Fitting a helical minibinder to the loops of a Rieske domain

This site posed the problem of gripping a surface made mostly of loops, where histidines and exposed backbone groups lay beside small residues and a few hydrophobic side chains. A binder had to cover the nonpolar patches without stranding the polar groups between them. The target was a Rieske domain-containing protein from Sphingomonadaceae, and the binder an 88-residue minibinder.

Target sequence: MKRYFPALPVSAFEGDCLRGVEVAGRQILIARVCGEFFGASNICPHAGSPLSMGRLAGTIVQCSLHGIRFRLSDGKVVGAAACGALPVYRTRVKDGIVEVEIPDSVLKKP

Starting binder: GLEEEFERLFARLPPRMRRALRLVLRKRREIFGEPFSPEERVMLARVFANAGEAPPPPEFYERNFEVFRAAFKELEEQERRERRRARQ

Here is the predicted structure of the unmutated complex.
């Protein structure tokens, strides 16, 4: 089962940008790109750097540590890198709030 | 053994990666009161060296998120201070 969880208000985004937020116990990245919102893990799968501290160019996020680039639409690595794909999550806007769809398999109580 | 492997990997890291890893290791002790295990230290050194090592499972980074966030925040602050100083 999958559920949508509130993450951040739309007003938290000025233009195209990256924001990190904890949602249901997980570290989530929300990106705004040309008025559209993308969700992903905020944890670079390579060396653990928060992706919210990286750079956004179109739908590509670049990790600040080793410079690995991920496409936010599907989480795939862009270019040559020894790293797995970035987990991505669907988003929606409800009542001015960006919500993220998180599968039950990702939702684990500590 | 593992300490020798760590030292070999650490010595060959680019300066920025050495600084980043040093901060991660220090923040682990500060936040959790204990260091990463010898196995974890070697694994992190391999990942920071981008040596083709499979990264740790996501749960490792989730458990240690505050460590990595604090370390990379401090790294960025150090770099910002260095850039300001260089422009003066």
């Amino acid at each position: 089962m999958k559920r949508y969880f509130p993450a951040l208000p739309v007003s938290a985004f000025e233009g195209d940008c990256l924001r990190g937020v904890e949602v249901a116990g997980r570290q989530i990245l929300i990106a705004r790109v040309c008025g559209e919102f993308f969700g992903a893990s905020n944890i670079c799968p390579h060396a653990g750097s928060p992706l919210s501290m990286g750079r956004l160019a179109g739908t590509i996020v670049q990790c600040s540590l080793h410079g690995i680039r991920f496409r936010l639409s599907d989480g795939k690595v862009v270019g040559a890198a020894a790293c797995g794909a970035l987990p991505v999550y669907r988003t929606r806007v409800k009542d001015g709030i960006v919500e993220v769809e998180i599968p039950d398999s990702v939702l684990k109580k500590p | 053994g593992l300490e020798e492997e760590f030292e070999r990997l650490f010595a060959r890291l680019p300066p920025r990666m050495r600084r980043a890893l040093r901060l991660v290791l220090r923040k682990r002790r500060e936040i959790f009161g204990e260091p990463f295990s010898p196995e974890e230290r070697v694994m992190l050194a391999r990942v920071f060296a981008n040596a083709g090592e499979a990264p740790p499972p996501p749960e490792f980074y989730e458990r240690n998120f505050e460590v990595f966030r604090a370390a990379f925040k401090e790294l960025e602050e150090q770099e910002r201070r260095e850039r300001r100083r260089a422009r003066q």

Binding was never measured, and every structure and effect described here came from a predictive model. In the starting complex, the binder's helices 2 and 3 and the following loop met the target around His46, Leu65 and His66, while helix 4 ran from target Arg26 past Ile43 and Pro50 to Met53. Each variant was built on the best design so far, called the reference, and compared with it.

The first variant combined N50Y and P55L in the binder's loop. Asn50 had hydrogen-bonded to target His46, and Pro55 had rested against the same residue. Computed binding was essentially unchanged, and the reference stayed. Tyr50 lost the hydrogen bond but lay against target His46, His66 and Ile68, while Leu55 still touched His46, so broader packing may have offset the lost polar contact.

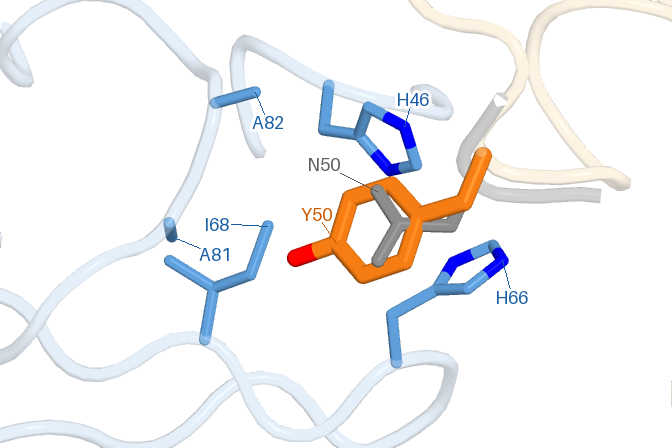
N50Y near target His46, His66 and Ile68, with the old side chain gray, the new one orange and target residues blue. These views use one predicted model apiece and draw its polar contacts as dashes; only those that persist from model to model count as bonds in the text.

V47H replaced a helix 3 valine that packed against target His46 and Ala47 and made a backbone hydrogen bond to His46. The variant scored below the reference. The new histidine only grazed target His46, and binder Pro55 and Tyr61 lost their packing there too. A larger, polar ring probably fitted poorly enough to unsettle its neighbors.

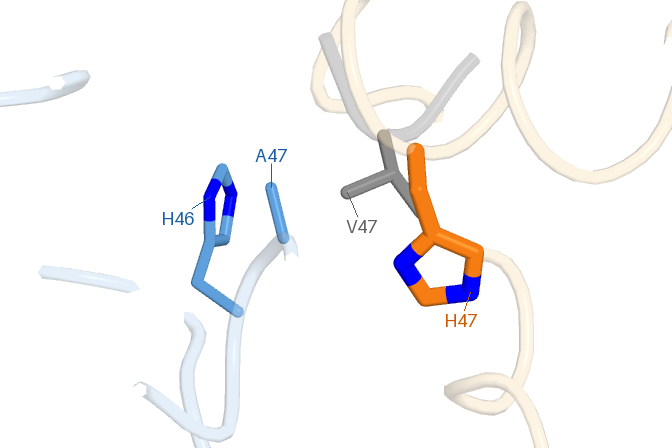
V47H beside target His46 and Ala47.

R16I changed the helix 2 arginine that hydrogen-bonded to the backbone of target Ser64 and Leu65. The predicted effect was strongly negative, and the model could no longer place the binder reliably. Isoleucine has neither the reach nor the side-chain donors to serve backbone carbonyls, which suggested that those bonds were an important anchor.

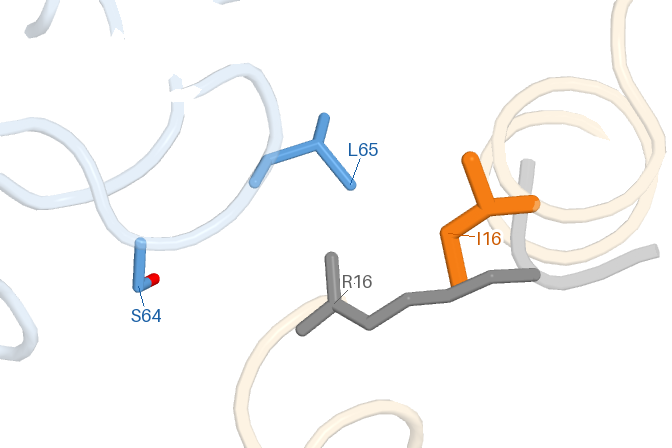
R16I beside target Ser64 and Leu65.

V47I, F48D and F68M came together. Besides altering Val47, they replaced Phe48, which lay on target Ala47 and Leu65 with a backbone hydrogen bond to His66, and Phe68, which covered target Gly48. Computed binding went down sharply, leaving no trustworthy pose. A carboxylate facing Leu65 was a plausible cause, though the three substitutions could not be separated.

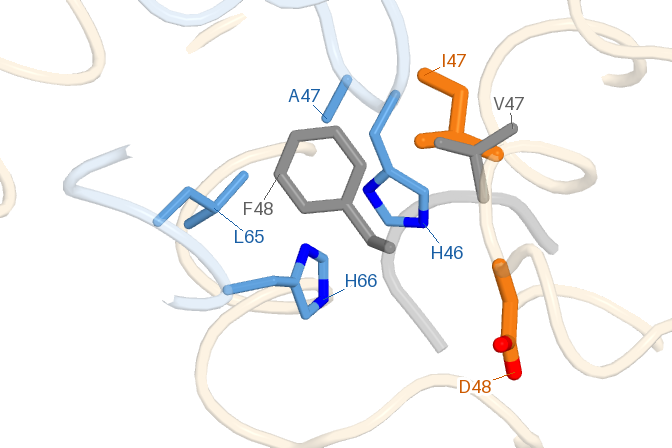
V47I and F48D with target His46, Ala47, Leu65 and His66.

V47N put a small amide in place of the valine lying on target His46 and Ala47. It was predicted to weaken binding. Asn47 just brushed target His46 and His66, and binder Asn50 and Pro55 stopped packing on His46. Since asparagine is near valine in size, the trouble here seemed to be polarity or shape more than bulk.

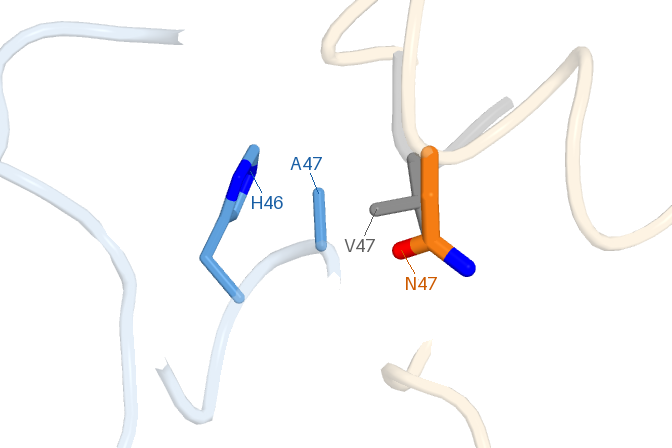
V47N beside target His46 and Ala47.

E62Y and F72T altered helix 4, where Glu62 had touched target Arg26 and Ile43 and Phe72 had spanned target Ser49, Pro50, Met53 and Leu65. The pair was heavily disfavored by the calculation, and the binder's placement became uncertain. Threonine may have been too short to cover that patch, but losing an acid near Arg26 could also have mattered.

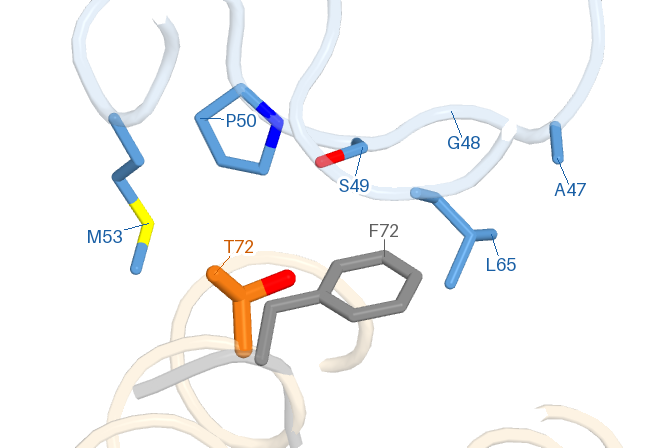
F72T, laid onto the reference pose, with target Ser49, Pro50, Met53 and Leu65.

R69W exchanged a helix 4 arginine that leaned on target Pro50. The variant scored above the reference and replaced it. Trp69 kept the Pro50 contact and extended to target Met53. Proline rings and methionine side chains both pack well against aromatic faces, so the indole probably covered this patch better than a flexible, charged chain.

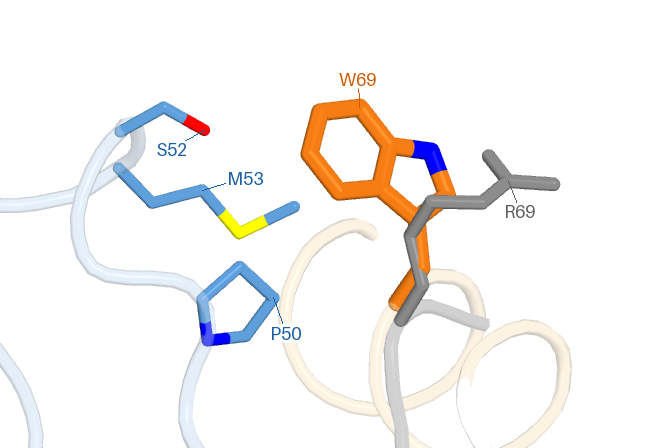
R69W with target Pro50, Ser52 and Met53.

With Trp69 in place, N50K was paired with E62D. In this reference Asn50 hydrogen-bonded to target His46 and also touched His66, while Glu62 lay against target Ile43. Binding was predicted to weaken greatly, with no dependable model of the complex. Lysine may have suited the histidines poorly, or aspartate may have been too short to reach Ile43.

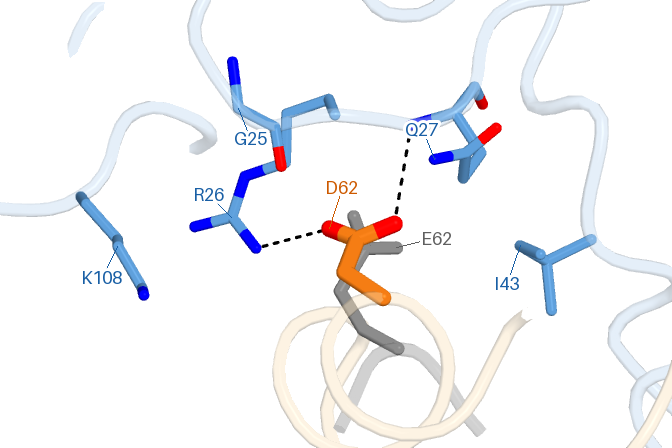
E62D near target Arg26, Gln27 and Ile43.

Another variant carried A20S, V47I and F65I. Binder Ala20 had scarcely reached target Leu65, Val47 had sat on target His46 and Ala47, and Phe65 had bridged target Gln27, Ile43 and Pro50. It scored far below the reference and found no convincing pose. Losing the broad ring at 65 was one candidate explanation, and crowding by isoleucine at 47 another.

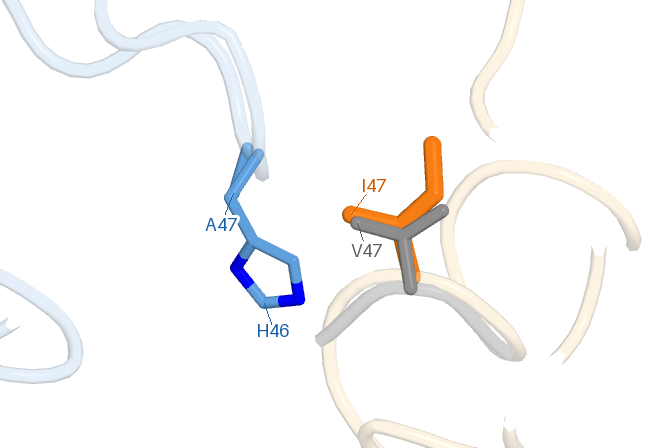
V47I, laid onto the reference pose, with target His46 and Ala47.

E76M changed a helix 4 glutamate that made only glancing contact with target Met53. Computed binding fell steeply, and the binder was not placed with confidence. The contacts did not explain so large a response at so marginal a position.

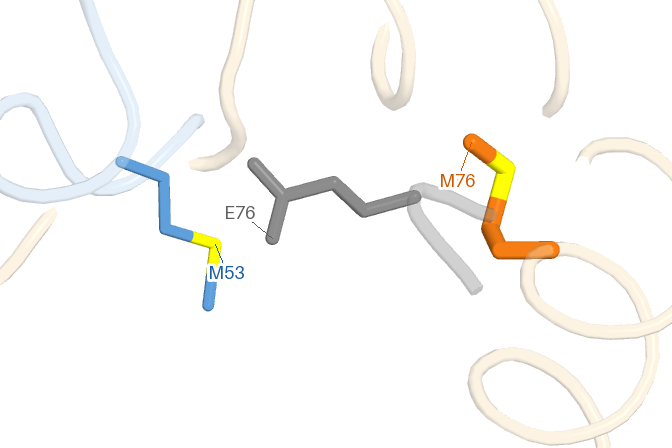
E76M, laid onto the reference pose, beside target Met53.

V47F, Y61R and F68Y were then combined. Val47 and Phe68 had covered target His46, Ala47 and Gly48, while Tyr61 had packed on these and on Ile43, also hydrogen-bonding to the His46 backbone. The predicted effect was severely negative, and no reliable interface emerged. Added bulk and charge against one short loop may have been too much, although no single substitution could be blamed.

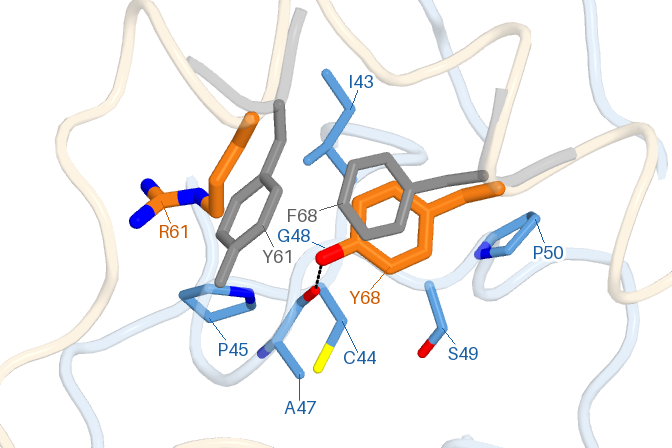
Y61R and F68Y along target Ile43, Pro45, Ala47 and Gly48.

M17S, F68T and F72M shrank the binder side chains resting, respectively, on target Leu65 and His66, on Gly48, and on the patch around Pro50 and Met53. The variant scored about level with the reference and was not kept. Ser17 and Thr68 made only faint contacts, but Met72 still reached target Pro50, Met53 and Leu65. Binder Phe48 gained packing on His66, while Pro55 left His46 and Cys83. Apparently none of the three original side chains was indispensable in this combination.

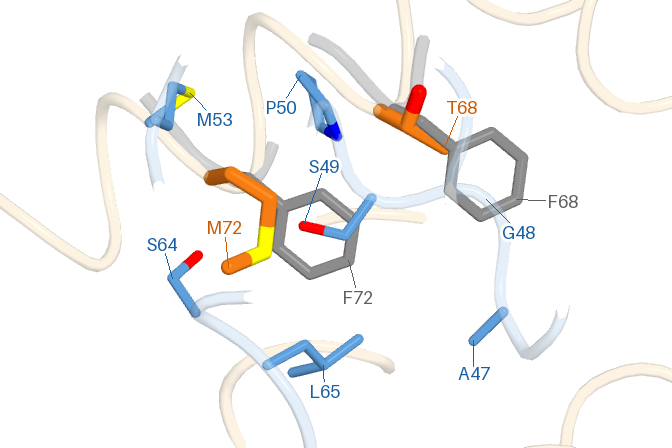
F72M and F68T with target Gly48, Pro50, Met53 and Leu65.

F32M, F72L and E76M followed. Phe32 in helix 2 had no steady target contact, Phe72 covered target Ser49, Pro50, Met53 and Leu65, and Glu76 skimmed Met53. The calculation favored this variant, and all three substitutions entered the reference. Met32 likewise made no lasting contact, Leu72 kept Pro50 and Met53, and Met76 now packed on Met53, although binder Pro55 lost His46 and Cys83. Because E76M alone had scored so poorly, its effect evidently depended on context. Perhaps the smaller leucine, a helical turn away, let the methionine settle, but a contribution from F32M could not be excluded.

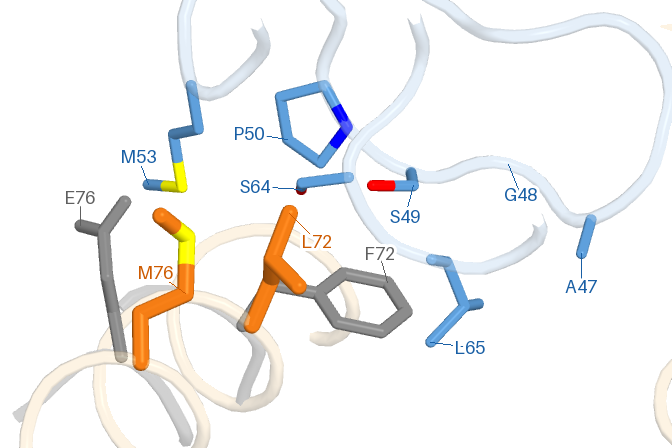
F72L and E76M with target Pro50, Met53 and Leu65.

F48Y and Y61L changed two aromatics. Phe48 had packed on target Ala47 and Leu65, and Tyr61 on target Ile43, His46, Ala47 and Gly48, with a hydrogen bond to the His46 backbone. The pair was predicted to strengthen binding and became the reference. Tyr48 lay against Leu65 and His66, keeping the backbone hydrogen bond to His66, while Leu61 gave up its predecessor's hydrogen bond and sat on Pro45, Ala47 and Gly48. Binder Phe65, Leu72 and Lys73 picked up target Asn42, Ser64 and Met53, respectively. Helix 4 may have seated more closely, though neither substitution could be credited alone.

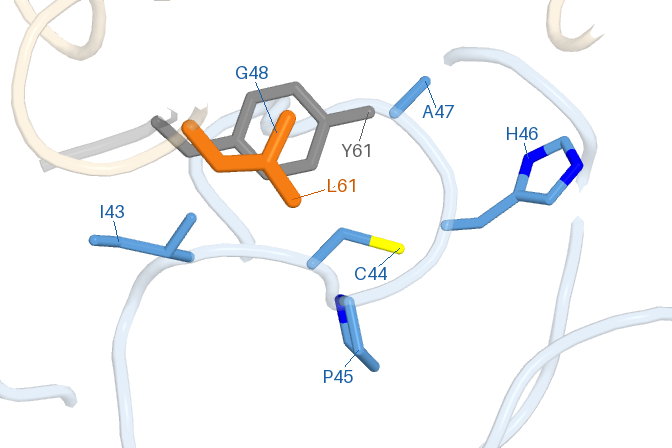
Y61L against target Pro45, His46, Ala47 and Gly48.

F65L and F68I replaced the rings lying on target Gln27, Asn42, Ile43 and Pro50 and on target Gly48. Computed binding dropped far below the reference, and the pose became unreliable. Since threonine at 68 had been tolerated in another combination, and both variants lacking Phe65 had scored very poorly, suspicion fell mainly on position 65.

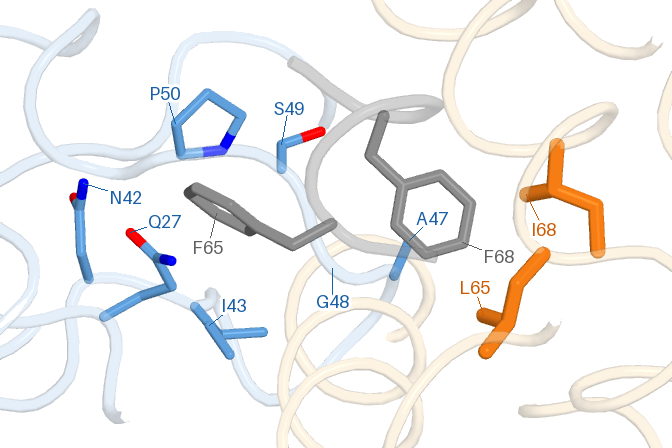
F65L and F68I, laid onto the reference pose, with target Gln27, Ile43, Gly48 and Pro50.

R16D, P55V and E62D altered the arginine bonded to the target's Ser64 and Leu65 backbone, the proline on target His46, and Glu62, which by now formed a salt bridge with target Arg26. The calculation strongly disfavored the variant and gave no credible pose. Aspartate cannot donate hydrogen bonds to carbonyls, consistent with the R16I result, though the shorter acid at 62 may also have contributed.

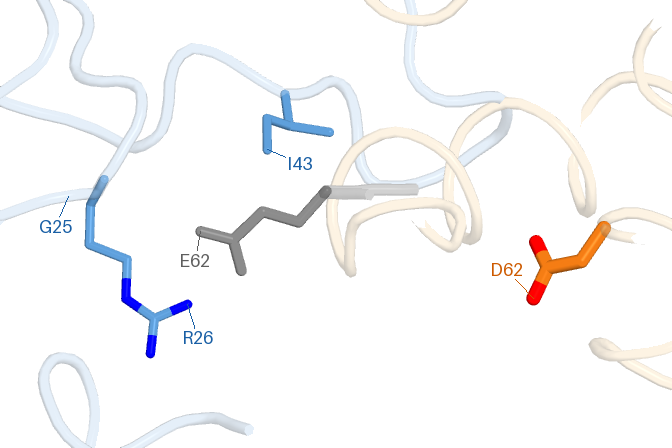
E62D, laid onto the reference pose, with target Gly25, Arg26 and Ile43.

G52A added a methyl group to a binder loop glycine that lightly touched target Ala82. The predicted effect was large and negative, with the binder's position left in doubt. That slight contact offered no explanation, but the loop may have needed a backbone conformation accessible mainly to glycine.

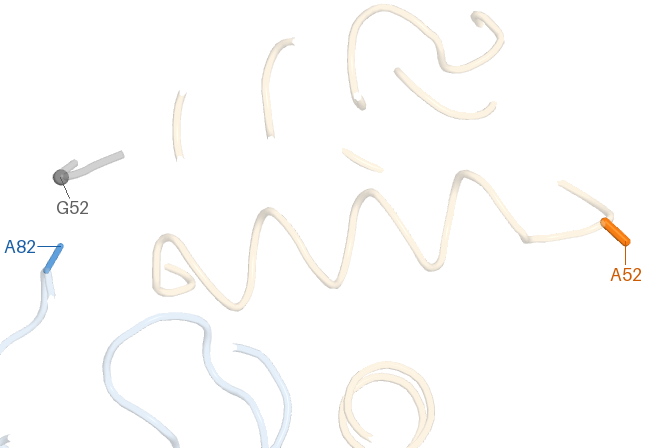
G52A, laid onto the reference pose, beside target Ala82.

The best design overall carried F32M, F48Y, Y61L, R69W, F72L and E76M. It scored far above the start, with a confidently predicted interface.

Final binder: GLEEEFERLFARLPPRMRRALRLVLRKRREIMGEPFSPEERVMLARVYANAGEAPPPPEFLERNFEVFWAALKELMEQERRERRRARQ

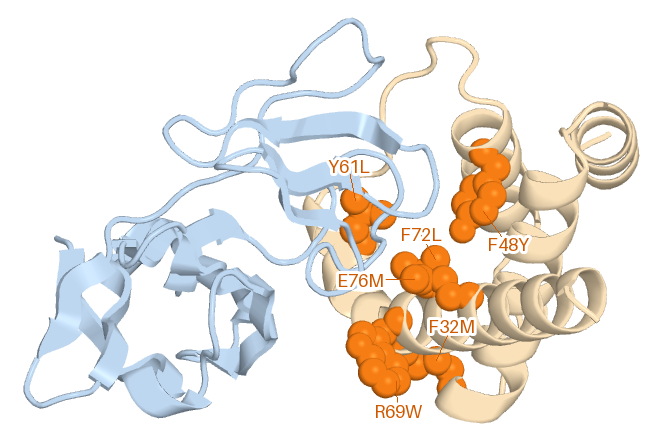
The final complex, with the target pale blue, the binder pale orange and side chains that differ from the start as orange spheres.

The predictions favored a largely hydrophobic binder face with polar anchors. Arg16 supplied hydrogen bonds to the target's Ser64 and Leu65 backbone, compact nonpolar Val47 fitted target His46 and Ala47, and an aromatic at 48 covered target Leu65 and His66. Along helix 4, the favored set was Leu61 on the target's Pro45 to Gly48 stretch, Glu62 reaching Arg26, Phe65 across Ile43 and Pro50, and Trp69, Leu72 and Met76 around Met53. Of the adopted substitutions, only R69W was favored in isolation, while positions 17, 50, 55 and 68 tolerated change in certain combinations.

The clearest things to avoid, by these calculations, were losing Arg16 or Gly52, placing polar side chains at 47, and introducing Met76 without its accompanying substitutions. Evidence from combined changes also argued, less firmly, against charge at 48 or 61 and against replacing Glu62 or Phe65.